Target, a Rap1a immunity protein domain-containing protein from an unclassified Pseudomonas (possibly a single domain of it): MIIRGKWKMEVNRMNSERPLLRHLRFSLILISMLCVTSTPAATEEESCRMWSGMAQKMAVERDAGVSRSVWNKRIDSLVGAKGVTDDNIGFMRGLLIAVYKDFKNKTPDELVVITYQACSVM

Starting binder, a 126-residue nanobody (VHH): QVQLQESGGGLVQAGGSLRLSCAASGGTDGIFAMAWFRQAPGKAREFAAGIGLMNGRTDYEDSVKGRFTISRDNAKNTMYLQMNSLKPEDTAVYYCAARRNLTTRFNRDDSYFDYWGKGTQVTVSS

Predicted complex (target, then binder):
């Protein structure tokens, strides 16, 4: 299941911070999520829950008016970070396109289901 | 634009092994799955093996299960197909394919793959 409520609280708290601190906090959160998929013991279920949660976070911010370019800058800042693979970066960018363009009319909850199903079927 | 280039095909005797490679380049962002398809002379192109890049799950057509192994080198954006215990019926052109679409339907059908290599010939002599 999705941690939607926690993400909304994190977004609200981050909005009250200086822009640089807000950026750093988002980067650390994203890195910790991506590290789940990089562990050798990560199950398919754990990986697909992580990607569904990422889609939810993107969709919540999309609905709050955060532009796709802001997300691209966050993703750019993760390139080369410890524990972040090139595949992680590529999946985030592809998922961002899906959330902001292909499924722009889908709610965050709908995108959780869509992303989990897509991940689970390969 | 994603570009896929196969290599490693050739002529091999029955019982032998080959390793195919598929190098992906040209903006590989958002590729969610990769697969190998094969087309024997006079036959339809068929799914042989696939790998989901978000979860690492592999899938194999029944006739190759246990003999073929699909894998990926994340650092080099390269997918491999290790083919062991080759049989004359494995003779085909092998194609690398990639899917960018986020879709909720699993399908081994080639229509679900957006990008294709030019293919590499594998010939297994008896």
């Amino acid at each position: 299941m999705i941690i939607r409520g926690k993400w909304k609280m994190e977004v609200n708290r981050m909005n009250s911070e200086r822009p640089l601190l807000r950026h750093l906090r988002f980067s650390l959160i994203l890195i910790s999520m991506l590290c789940v998929t990089s562990t050798p013991a990560a199950t398919e279920e754990e990986s697909c829950r992580m990607w569904s949660g990422m889609a939810q976070k993107m969709a919540v911010e999309r609905d709050a008016g955060v532009s796709r370019s802001v997300w691209n800058k966050r993703i750019d800042s993760l390139v080369g970070a410890k524990g972040v693979t090139d595949d992680n970066i590529g999946f985030m960018r592809g998922l961002l396109i899906a959330v902001y363009k292909d499924f722009k009319n889908k709610t965050p909850d709908e995108l959780v289901v869509i992303t989990y199903q897509a991940c689970s079927v390969m | 634009q994603v570009q896929l280039q196969e290599s490693g095909g050739g002529l091999v005797q029955a019982g032998g092994s080959l390793r195919l490679s598929c190098a992906a380049s040209g903006g590989t962002d958002g590729i969610f799955a990769m697969a190998w398809f094969r087309q024997a002379p006079g036959k339809a192109r068929e799914f042989a093996a696939g790998i989901g890049l978000m979860n690492g799950r592999t899938d194999y057509e029944d006739s190759v299960k246990g003999r073929f192994t699909i894998s990926r080198d994340n650092a080099k954006n390269t997918m491999y197909l290790q083919m062991n215990s080759l049989k004359p019926e494995d003779t085909a052109v092998y194609y690398c394919a990639a899917r960018r679409n986020l879709t909720t339907r699993f399908n081994r059908d080639d229509s679900y793959f957006d990008y294709w290599g030019k293919g590499t010939q594998v010939t297994v002599s008896s």

The site is largely helical. Nanobody CDR1 lies against target Gly90, Arg93 and Gly94, while CDR2 covers target Glu44, Cys48, Trp51, Phe91 and Cys119. CDR3 reaches a hydrophobic stretch that includes target Ile114, Ala118, Val121 and the loop residue Met122. Numbering runs sequentially along each chain and follows no antibody scheme. All structures and effects described here come from computation, and none has been checked by experiment.

Met54Leu/Arg57Pro/Thr104Gly is predicted to be severely damaging relative to the starting design. Originally, binder Met54 rests against target Trp51 and Cys119, binder Arg57 contacts target Glu44 and hydrogen-bonds to the Ser120 backbone, and binder Thr104 meets target Ile114. The mutant cannot be placed reliably on the target. Proline cannot donate the arginine's hydrogen bond and may distort CDR2, but the mutations' separate effects are unknown.

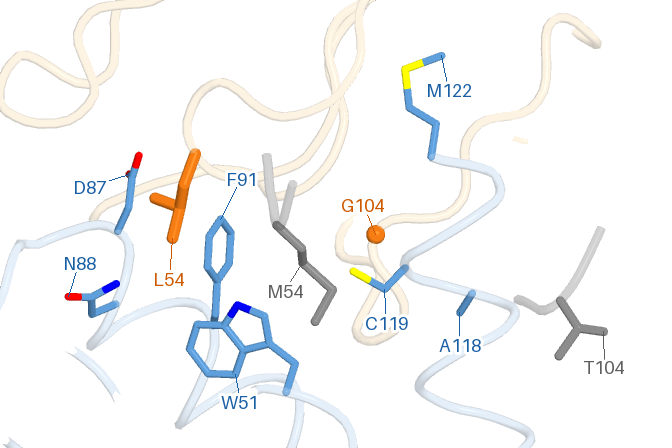
Met54Leu and Thr104Gly, overlaid on the earlier design's pose near target Trp51, Phe91, Ala118 and Cys119, with old side chains gray, new ones orange and target residues blue. In every panel, a dashed line is a polar contact in that particular model; some don't hold up in repeat predictions, and the text doesn't count them.

With Thr103Ala, predicted binding is essentially unchanged, and the starting design remains the current lead. Either side chain at this CDR3 position only grazes target Ala118, so the hydroxyl seems dispensable. Elsewhere, target Glu44 gains a hydrogen bond from binder Asn55 and loses its packing against binder Arg57.

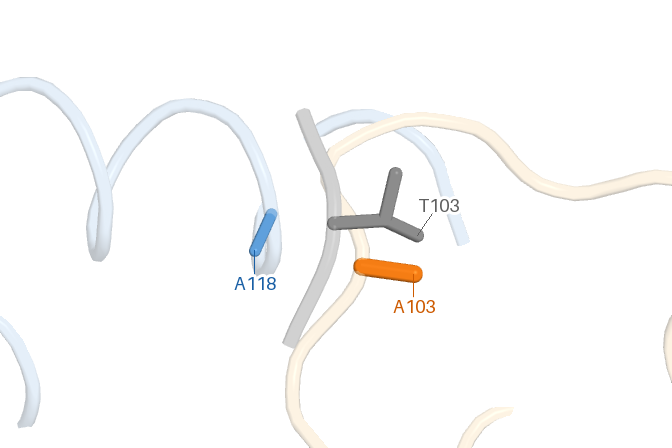
Thr103Ala beside target Ala118.

Asn55Asp is predicted to impair binding. In CDR2, the asparagine sits among target Glu44, Cys48 and Cys119 and hydrogen-bonds to the Cys119 backbone. No dependable bound structure emerges for the mutant. Aspartate has a similar shape but lacks the amide donor and would put a negative charge next to Glu44, either of which could explain the loss.

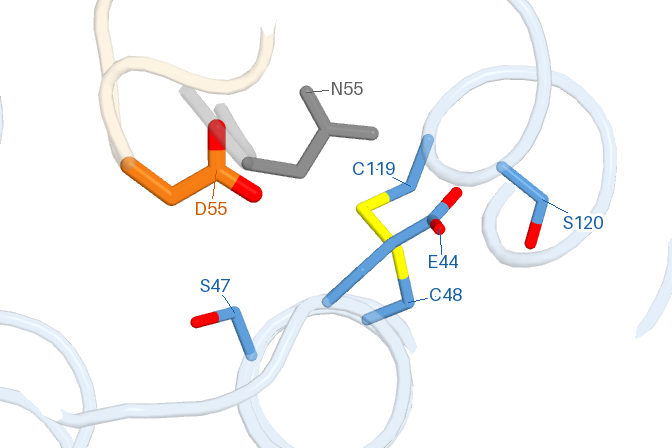
Asn55Asp among target Glu44, Cys48 and Cys119.

Asp29Tyr is predicted to be tolerated but brings no clear gain and is not kept. The CDR1 aspartate touches target Gly90 and forms a salt bridge with target Arg93. Tyrosine gives up the charge pair and lies against target Gly90, Arg93 and Ile97, so its broader packing plausibly compensates.

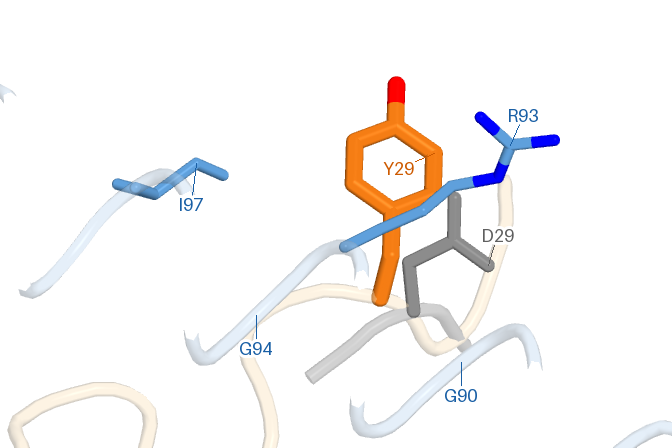
Asp29Tyr with target Gly90, Arg93, Gly94 and Ile97.

For Leu53Val, predicted binding is weaker. The CDR2 leucine presses against the ring of target Phe91, whereas the mutant's placement is uncertain. Valine is also hydrophobic, but it is shorter and branches closer to the backbone, so it may fit the ring less well.

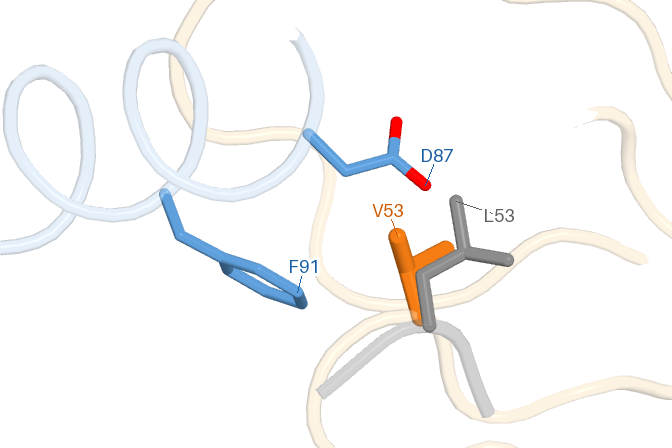
Leu53Val near target Asp87 and Phe91.

Gly52Ala/Asn55Arg/Arg105Val is predicted to improve binding and becomes the current lead. In CDR2, Ala52 rests on target Met122, which glycine hardly reached. Binder Arg55 keeps contact with target Glu44 and Cys119, and the hydrogen bond to Cys119 gives way to a main-chain one with Met122. In CDR3, position 105 only brushes target Val121 before and after.

Elsewhere, binder Phe32 gains contact with target Phe91 and Met122, binder Met54 makes a main-chain hydrogen bond to Met122, and binder Phe106 loses its packing on Val121 and Met122. A closer fit around Met122 and a positive charge near Glu44 may both help, although no single mutation can be credited.

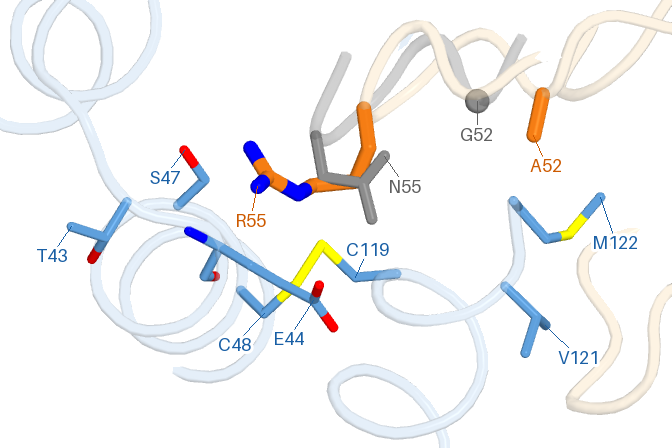
Asn55Arg and Gly52Ala with target Glu44, Cys48, Cys119 and Met122.

Arg57Leu/Asn101Tyr/Tyr112Leu reduces predicted binding relative to this new lead. Binder Arg57 forms a salt bridge with target Glu44 and a hydrogen bond to the Ser120 backbone, and leucine can make neither. In CDR3, Tyr101 gains packing against target Asp102, while position 112 loses a marginal contact with target Met122. The main-chain bonds from binder Met54 and Arg55 to Met122 also disappear. The lost polar contacts may outweigh the added packing.

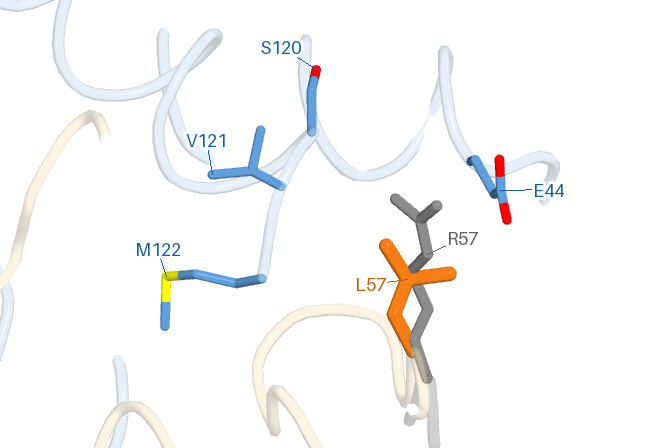
Arg57Leu with target Glu44, Ser120, Val121 and Met122.

Val105Gly is predicted to be highly advantageous and is carried forward into the current lead. Valine only skims target Val121, and glycine only skims Val121 and Met122, so direct contacts do not explain the gain. In CDR2, Arg55 adds hydrogen bonds to the backbone of target Cys119 and Met122, and Arg57 packs against target Glu44 again, while Met54 loses its contacts with Cys119 and Met122. Removing the side chain may let CDR3 relax and the nanobody seat differently.

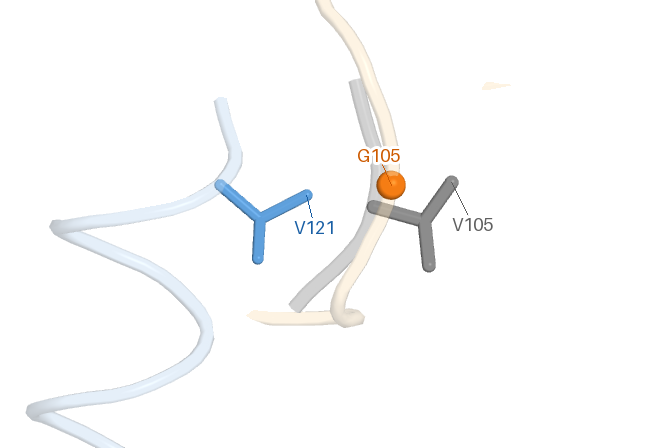
Val105Gly beside target Val121.

Ala52Pro makes predicted binding much weaker. The binder's alanine methyl lies against target Met122, and with proline there is no trustworthy model of the complex. Glycine and alanine are both accommodated here, which suggests that the proline ring crowds the site or strains the CDR2 backbone.

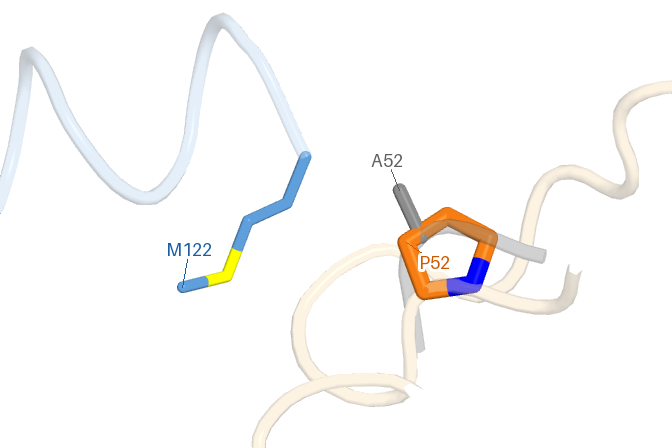
Ala52Pro beside target Met122.

Gly30Asn/Phe32Tyr/Arg57Leu is predicted to impair binding greatly. In the current lead, binder Gly30 makes a main-chain hydrogen bond with target Gly90, binder Phe32 sits among target Phe91, Gly94 and Met122, and binder Arg57 pairs with target Glu44. The mutant's binding mode is unresolved. Possible causes are added bulk where the backbones meet, a hydroxyl in nonpolar surroundings and the missing charge.

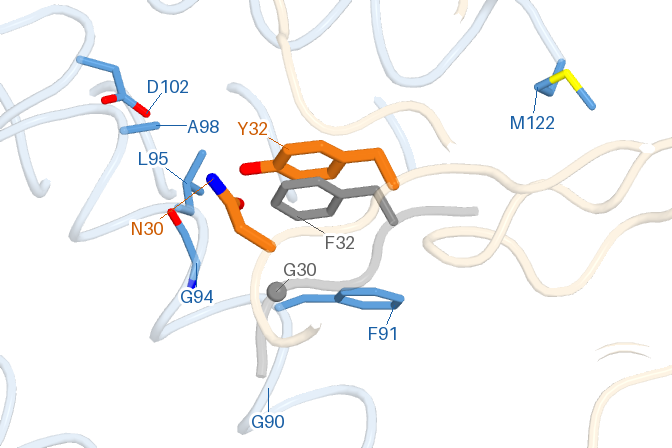
Phe32Tyr and Gly30Asn with target Gly90, Phe91, Gly94 and Met122.

With Asp29Ala, predicted binding is sharply reduced. Alanine loses both the salt bridge and the packing with target Arg93, and it scarcely reaches target Gly90. Contacts also shift in CDR3, where Arg99 and Asn107 leave target Met122 and Thr104 leaves target Val121. Since tyrosine is tolerated in the starting design, position 29 seems to need a side chain that engages Arg93, whether by charge or by packing.

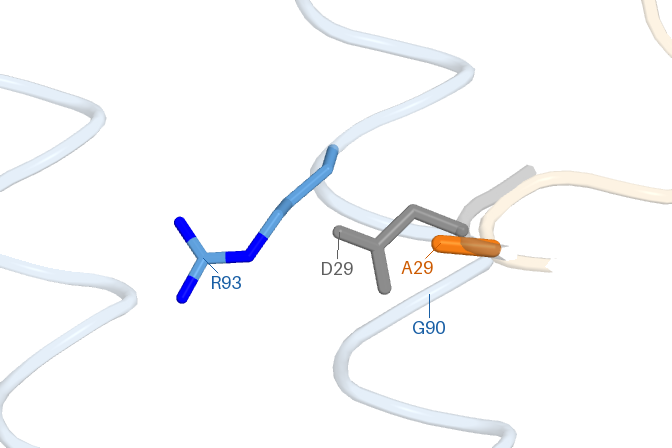
Asp29Ala with target Gly90 and Arg93.

Leu53Ile is predicted to be strongly damaging. Both isomers contact target Phe91, so the local contacts alone do not account for this. Farther away, binder Arg99 loses target Met122, binder Thr104 loses target Val121, and binder Leu102 picks up target Phe103 and Ile114. Together with the valine result, this suggests that β-branching suits position 53 poorly.

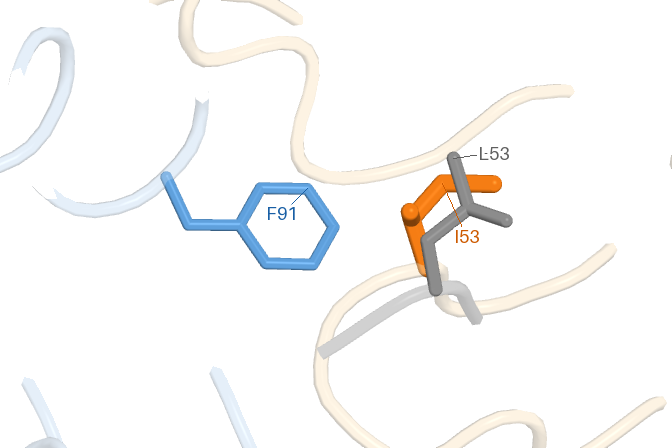
Leu53Ile beside target Phe91.

Arg57Tyr/Arg99Tyr/Asn107Asp gives far weaker predicted binding. It replaces binder Arg57, a charge partner of target Glu44, along with CDR3 residues Arg99 and Asn107, which both rest on target Met122. The new contacts are unknown because the mutant has no well-defined position on the target. Loss of positive charge and disruption around Met122 are both plausible causes.

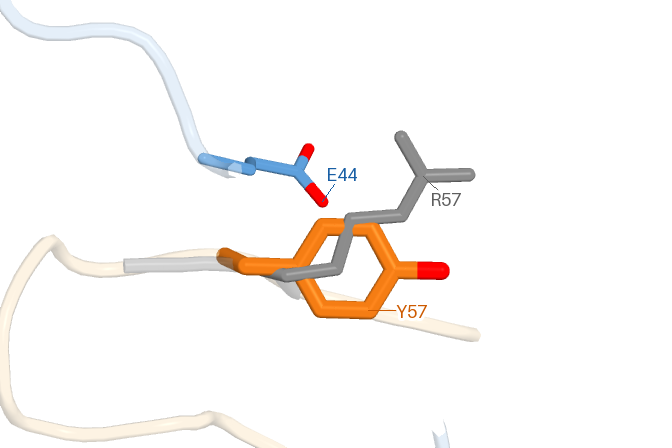
Arg57Tyr, overlaid on the earlier design's pose, beside target Glu44.

For Arg55Tyr/Arg57Ala/Gly105Lys, predicted binding is greatly reduced. Binder Tyr55 lies against target Thr43, Glu44 and Ser47 and hydrogen-bonds to the Glu44 backbone, in place of the arginine's bonds to Cys119 and Met122. Binder Ala57 touches target Val121, and binder Lys105 only grazes target Gln117 and Val121. Neither CDR2 replacement can form a salt bridge with Glu44, which probably matters, though restoring a side chain at 105 may also contribute.

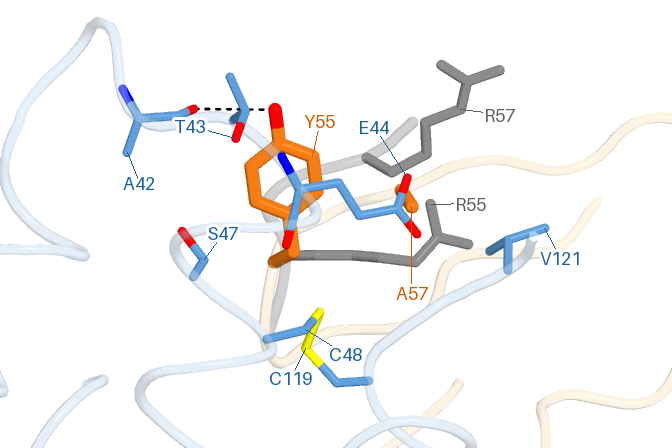
Arg55Tyr and Arg57Ala with target Thr43, Glu44, Ser47, Cys119 and Val121.

Phe32Trp/Leu53Ser/Phe106Pro is predicted to impair binding severely. In the current lead, binder Phe32 and Leu53 share target Phe91, Phe32 also meets target Gly94 and Met122, and binder Phe106 contacts target Val121. No reliable complex is obtained for the mutant. Tryptophan may be too large, serine too small and polar, or proline too restrictive for CDR3.

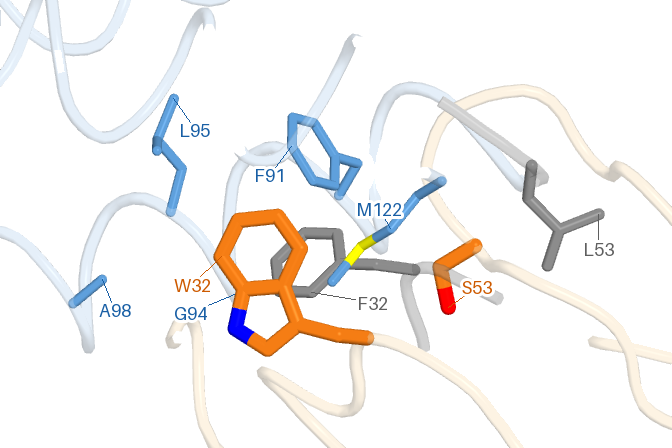
Phe32Trp and Leu53Ser with target Phe91, Gly94, Leu95 and Met122.

The best design overall is Gly52Ala/Asn55Arg/Arg105Gly, with a confidently modelled interface and much stronger predicted binding than the starting nanobody.

Final sequence: QVQLQESGGGLVQAGGSLRLSCAASGGTDGIFAMAWFRQAPGKAREFAAGIALMRGRTDYEDSVKGRFTISRDNAKNTMYLQMNSLKPEDTAVYYCAARRNLTTGFNRDDSYFDYWGKGTQVTVSS

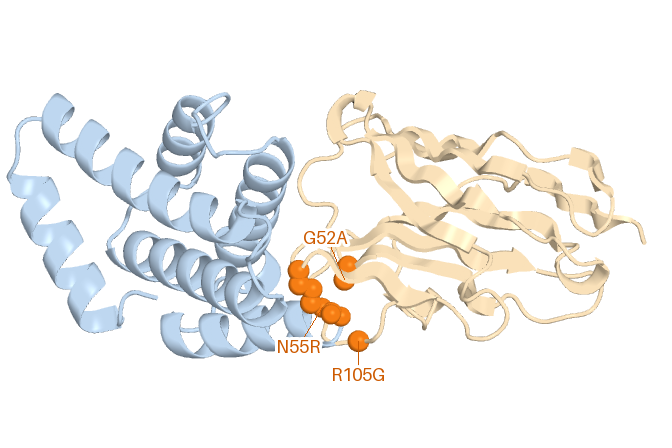
The whole final complex, with the target pale blue, the binder pale orange and the side chains that differ from the start as orange spheres.

Against this target, the predictions favor hydrophobic packing on target Phe91 and Met122, supported by complementary charges. On the binder, that means phenylalanine at 32, a small residue such as alanine at 52, and leucine at 53, with Met54 reaching target Trp51 and Phe91. Binder arginines at 55 and 57 pair with target Glu44, and Arg55 also hydrogen-bonds to the target backbone at Cys119 and Met122. Binder position 29 needs to engage target Arg93, while framework Arg72 pairs with target Asp87. In CDR3, glycine is favored at 105, with Arg99, Thr104, Phe106 and Asn107 covering target Val121 and Met122.

The predictions argue against alanine at binder position 29, proline at 52, β-branched residues at 53 and aspartate at 55. Replacing Phe32 or either CDR2 arginine also looks unfavorable, though that evidence comes only from mutants carrying several changes.